The target is the chemotaxis protein CheW from Bacillaceae.

Target sequence: MSEAVEQVTKHIVFKLDTEYYGIPVESVGSIERVQKITRVPNTKPYMKGVMNLRGIITPIIDLRKKFGLESIDFDDQTRILIVQLQDMTVGFIVDEANDVIDLGSSTIEPPPEAFNSTHVDYIKGVTKENNRLIVLLDLEKVLHEEEELASNQS

Starting nanobody, numbered sequentially along the chain: EVQLVESGGGLVQAGGSLRLSCAASGFTFSSYVEYWYRQAPGKQRVVVASIYSDGDTDYSNSVKGRFTISRDNAKNTVYLQMNSLKPEDTAVYYCARVELYGVKVSMHWGQGTQVTVSS

All structures and effects on binding here are computed rather than measured, so treat them as plausible estimates.

## Step 1: D56N

The replacement D56N, in the binder's CDR2, is predicted to weaken binding greatly. In the starting design, our first parent, D56 lies against target R39 and forms a salt bridge with it. Asparagine is similar in size but uncharged, and the variant cannot be placed reliably on the target. This suggests that the charge matters in this setting, and D56 stays.

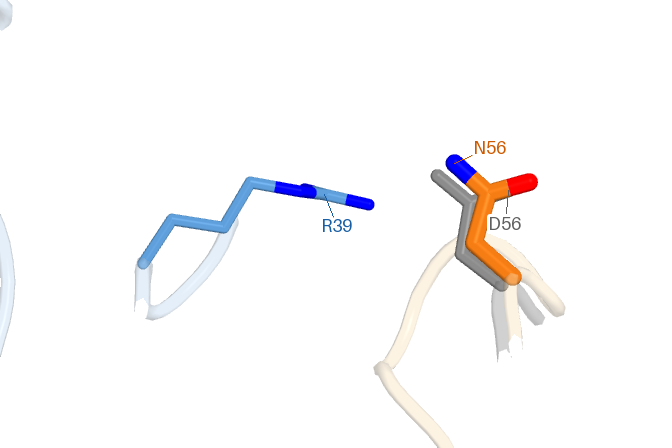
D56N is overlaid on the parent's pose beside target R39, with the old side chain gray, the new one orange and the target blue. The close-ups each come from a single predicted structure, whose polar contacts are dashed; the text goes by what most predictions agree on, which may be fewer bonds.

## Step 2: Y32D and V98R

Together, Y32D in CDR1 and V98R in CDR3 come out far behind in the prediction. The parent's Y32 only grazes target V40 and P41, as its V98 does target I57. The variant has no dependable pose. Putting charges beside these nonpolar residues may be costly, or may disturb the binder's loops, but neither replacement can be blamed individually. Both are dropped.

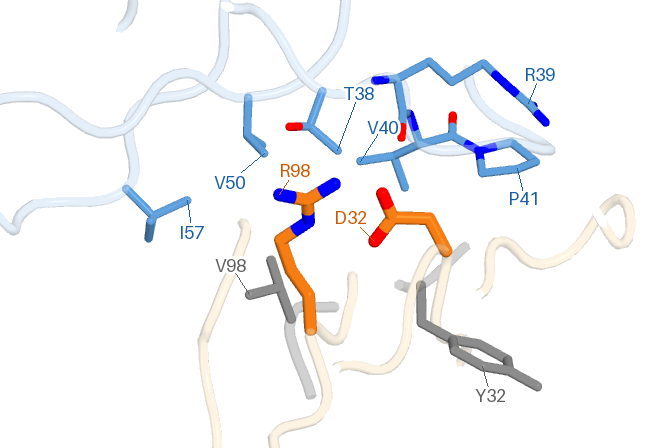
Y32D and V98R are overlaid on the parent's pose near target V40, P41 and I57.

## Step 3: V103Y

V103Y, in CDR3, is predicted to strengthen binding. The valine touches target P59, M88, V90 and E146. Tyrosine reaches a largely hydrophobic patch formed by target Y46, M47, I61, V90 and L143, and hydrogen-bonds to target Y46 and K66. It also contacts target E145, including through a backbone hydrogen bond.

The larger ring probably fills this patch better than valine can. Elsewhere, binder S31 and L100 gain packing against target N42 and T43 respectively, while binder K104 leaves target A150. This variant becomes the parent.

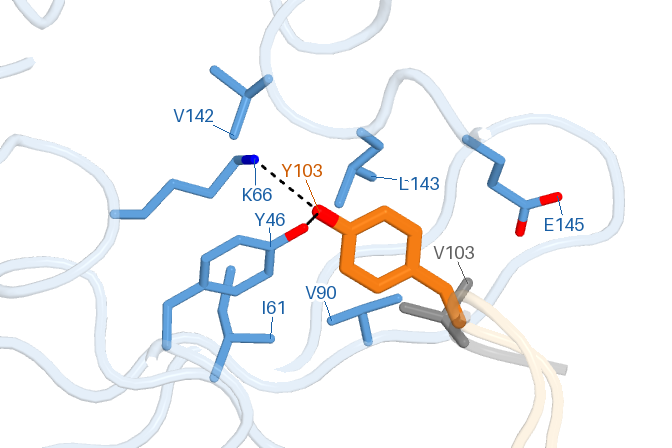
V103Y is shown among target Y46, I61, K66, V90, L143 and E145.

## Step 4: F27Y and S31D

The CDR1 pair F27Y and S31D falls far behind the parent in the prediction. Binder position 27 makes no lasting target contact with either ring. Binder S31, however, rests against target N42 and hydrogen-bonds to its backbone, and aspartate keeps neither interaction.

The binder also shifts, losing the hydrogen bond from its S30 to target N42, the packing of its V33 against target V40, and the salt bridge from its D54 to target R39. S31D is the likelier cause, though it is not tested alone. Neither replacement is kept.

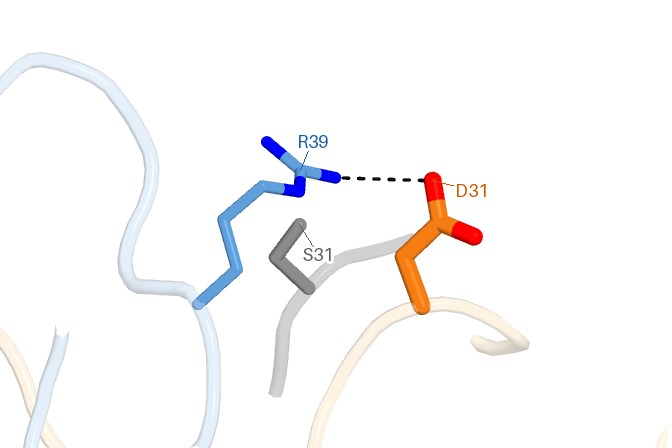
S31D is shown with target R39, with the parent overlaid on the new pose.

## Step 5: S53Y

With S53Y in CDR2, predicted binding weakens sharply. The serine just brushes target P41 and N42, and the tyrosine variant yields no trustworthy placement. A light contact need not mean spare room: a bulky ring here may crowd the target's loop. The parent keeps its serine.

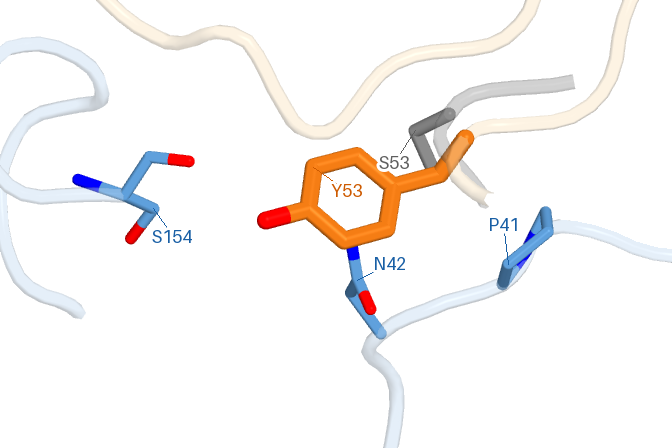
S53Y is overlaid on the parent's pose near target P41, N42 and S154.

## Step 6: Y52A

Y52A, also in CDR2, comes out about level in the prediction. Tyrosine lies across target T38, R39 and P41, whereas alanine hardly reaches T38 and R39. Among other adjustments, binder D56 switches its salt bridge from target R39 to K36, and binder Y35 meets target I57. These may offset the lost packing, so the ring appears dispensable. The parent is unchanged.

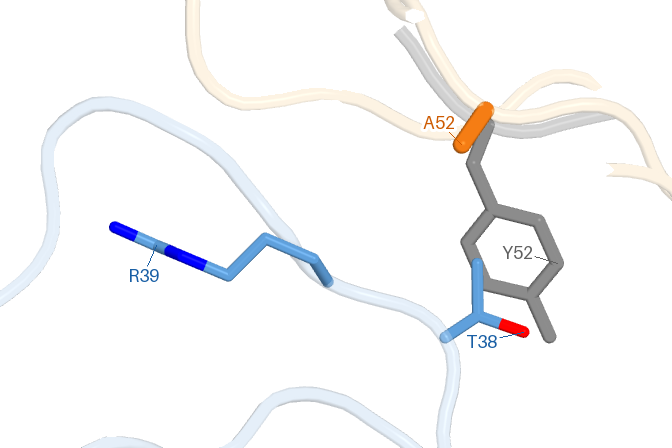
Y52A is shown beside target T38 and R39, with the parent overlaid on the new pose.

## Step 7: S30D and Y52D

Combining S30D in CDR1 with Y52D in CDR2 leaves predicted binding much as it is. Binder position 30 retains its backbone hydrogen bond to target N42, an interaction that needs no particular side chain, and now also rests against that residue. Binder D52 loses target T38, keeps P41 and forms a salt bridge with R39. An added salt bridge need not bring a net gain, since charged groups give up favorable contact with water. The pair is not carried forward.

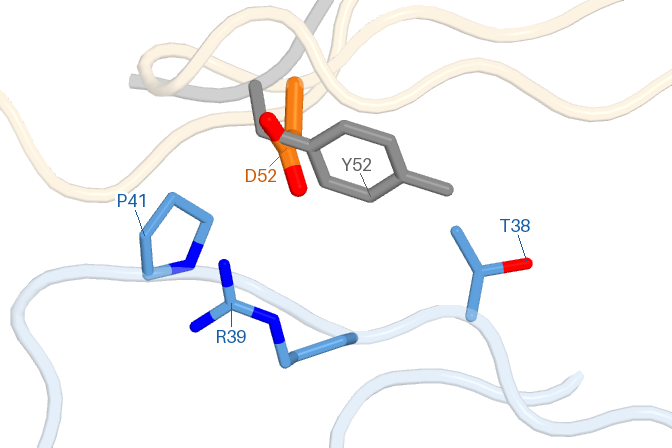
Y52D is shown with target T38, R39 and P41.

## Step 8: F29S

F29S, in CDR1, comes out ahead in the prediction. Neither side chain touches the target consistently, and elsewhere binder Y103 merely loses its packing against target E145. The contacts do not explain the gain, although an effect on the shape of CDR1 is conceivable. The new parent carries F29S and V103Y.

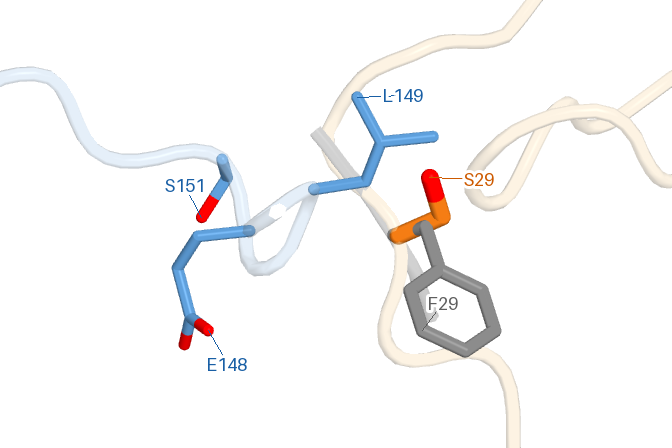
F29S is shown with target E148, L149 and S151.

## Step 9: K104E

The CDR3 charge reversal K104E makes little difference to predicted binding. In the current parent, K104 forms a salt bridge with target D87 and leans on target M88. Glutamate holds on to neither, while binder V105 gains contact with target V50. The lysine's interactions seem either modest in value or readily compensated. K104 remains in the parent.

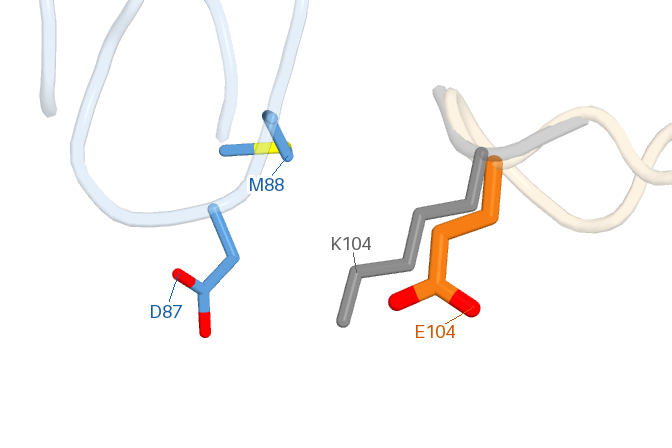
K104E is shown beside target D87 and M88.

## Step 10: S31Y

S31Y, in CDR1, is predicted to weaken binding by a wide margin. Tyrosine lies against target N42 and T43 but lacks the serine's hydrogen bond to the N42 backbone. Binder S30 also loses its bond to N42, and binder L100 parts from target T43. As step 4 also suggests, a small hydrogen-bond donor seems to suit this spot better than a ring or an acid. The replacement is discarded.

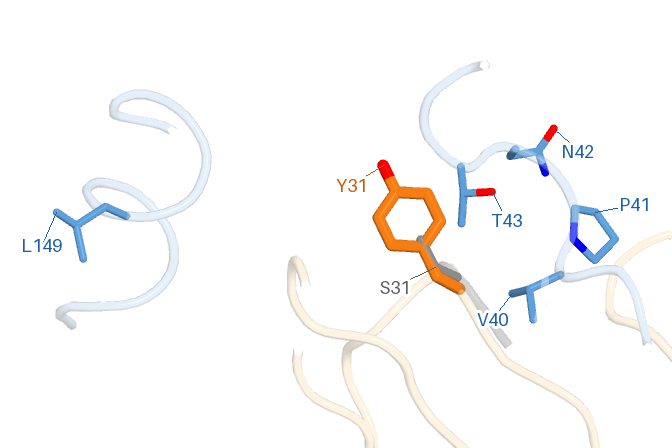
S31Y is shown near target V40, P41, N42 and T43.

## Step 11: Y103F and K104R

The CDR3 replacements Y103F and K104R roughly tie with the parent in the prediction. Phenylalanine keeps the packing against target Y46, M47, I61, V90 and L143, but has no hydroxyl to bond with Y46 and K66. Arginine reproduces the lysine's contacts with target D87 and M88. The ring may therefore matter more than the hydroxyl at binder position 103, unless arginine is masking a loss. The parent stands.

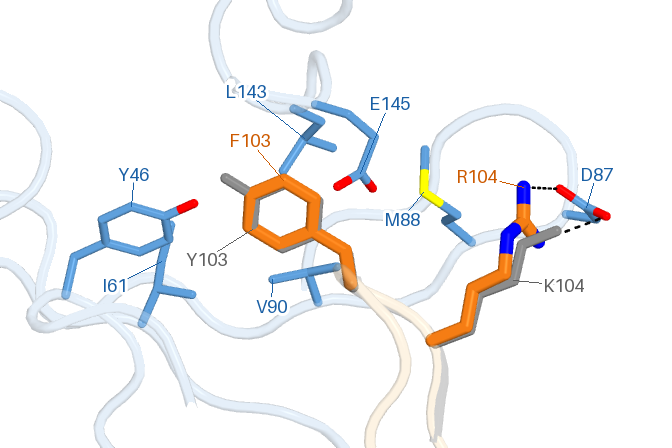
Y103F and K104R are shown among target Y46, I61, D87, M88, V90 and L143.

## Step 12: S31D and S53R

S31D in CDR1 and S53R in CDR2 put the design far behind in the prediction. Both serines in the parent now hydrogen-bond to target N42, and the variant has no convincing pose. Their effects cannot be separated, but the result fits steps 4, 5 and 10: this part of the target seems to favor small, neutral partners. Both serines stay.

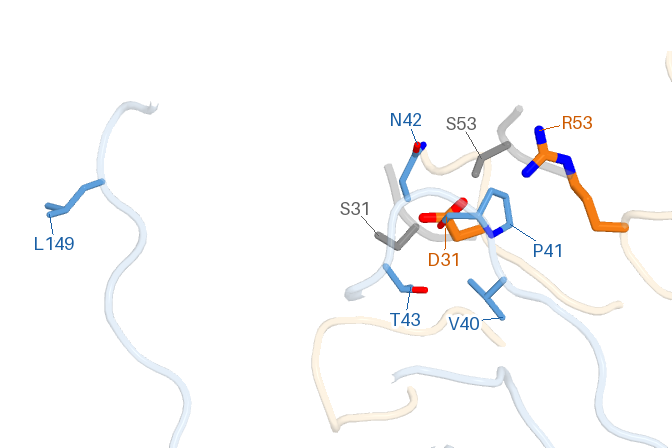
S31D and S53R are shown near target V40, P41, N42 and T43.

## Step 13: L100Y

Predicted binding is much weaker with L100Y in CDR3. Leucine nestles among target V40, T43, M47, V50 and P59, whereas the variant's position on the target is uncertain. This mostly nonpolar site probably fits leucine closely and cannot accommodate a longer, rigid side chain with a polar tip. L100 is retained.

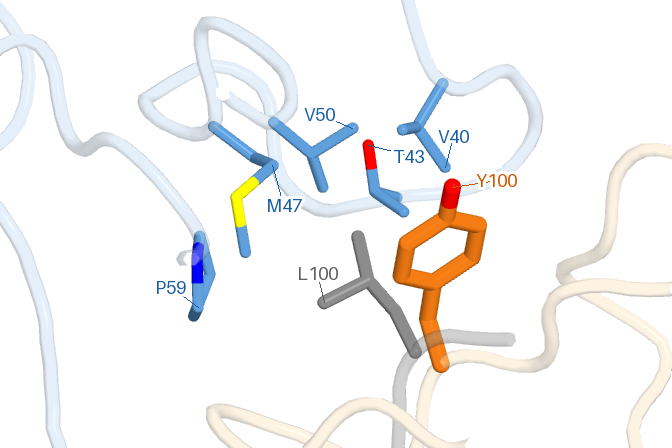
L100Y is overlaid on the parent's pose among target V40, T43, M47, V50 and P59.

## Step 14: Y52L and K104R

Y52L in CDR2 and K104R in CDR3 are together predicted to strengthen binding. Leucine preserves the tyrosine's packing against target R39 and P41. Arginine keeps the contacts with target D87 and M88 and adds packing and a salt bridge with target E145, plausibly because its broad charged group can span neighboring acids.

Binder V33 and V98 also gain contact with target T38 and I57 respectively, and binder D58 pairs with target K36. K104R gives no net gain alongside Y103F in step 11, and neither replacement is tried alone, so the credit belongs to the pair. Both enter the parent.

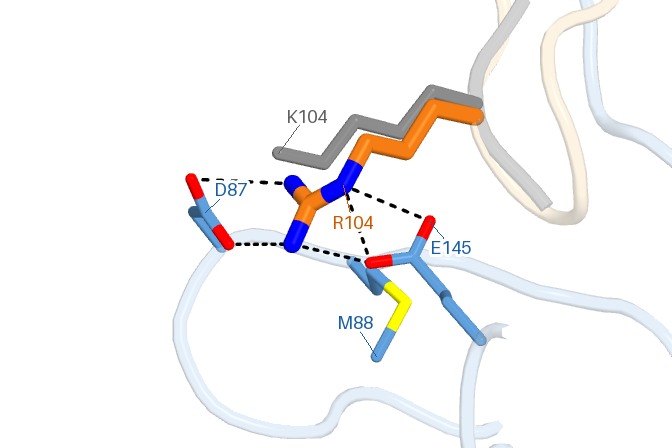
K104R is shown with target D87, M88 and E145.

## Step 15: V105W

V105W, in CDR3, lands far behind in the prediction. Like valine, tryptophan sits against target I57 and P59, and it adds a hydrogen bond to the I57 backbone. However, binder V98 loses contact with target V50. The large ring may displace neighboring parts of CDR3, though the contacts hardly explain so large a drop. V105 stays.

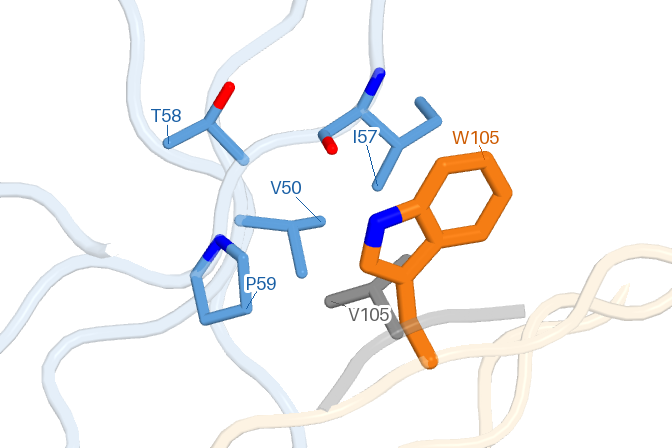
V105W is shown beside target V50, I57, T58 and P59.

## The resulting design

The best design comes from step 14 and carries F29S, Y52L, V103Y and K104R. It comes out far ahead of the start in the prediction, with a confidently modelled interface.

Final sequence: EVQLVESGGGLVQAGGSLRLSCAASGFTSSSYVEYWYRQAPGKQRVVVASILSDGDTDYSNSVKGRFTISRDNAKNTVYLQMNSLKPEDTAVYYCARVELYGYRVSMHWGQGTQVTVSS

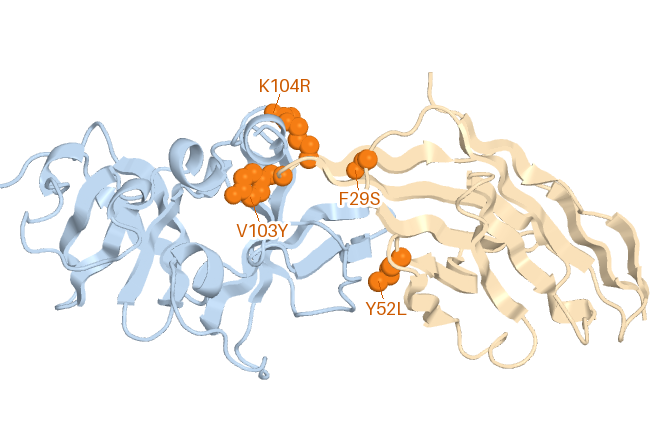
The final complex shows the target in pale blue and the binder in pale orange, with the side chains changed by F29S, Y52L, V103Y and K104R as orange spheres.

## What CheW wants from a binder

The predictions favor a CDR3 whose side chains match the size of the target's hydrophobic sites. That means an aromatic ring at binder position 103 against target Y46, I61, V90 and L143, leucine at 100 among target V40, M47 and V50, and valine at 105 against target I57 and P59.

Around target N42, they favor serines at binder positions 31 and 53. Nearby, binder aspartates 54, 56 and 58 complement target R39 and K36, though only D56 is tested directly. Binder positions 52 and 104 tolerate variety, with leucine and arginine doing best as a pair. Serine is preferred to phenylalanine at binder position 29, for reasons the contacts leave open.

In the binder, the predictions argue against large rings at 31, 53, 100 or 105, against neutralizing D56, and against introducing charges together at 31 and 53 or at 32 and 98.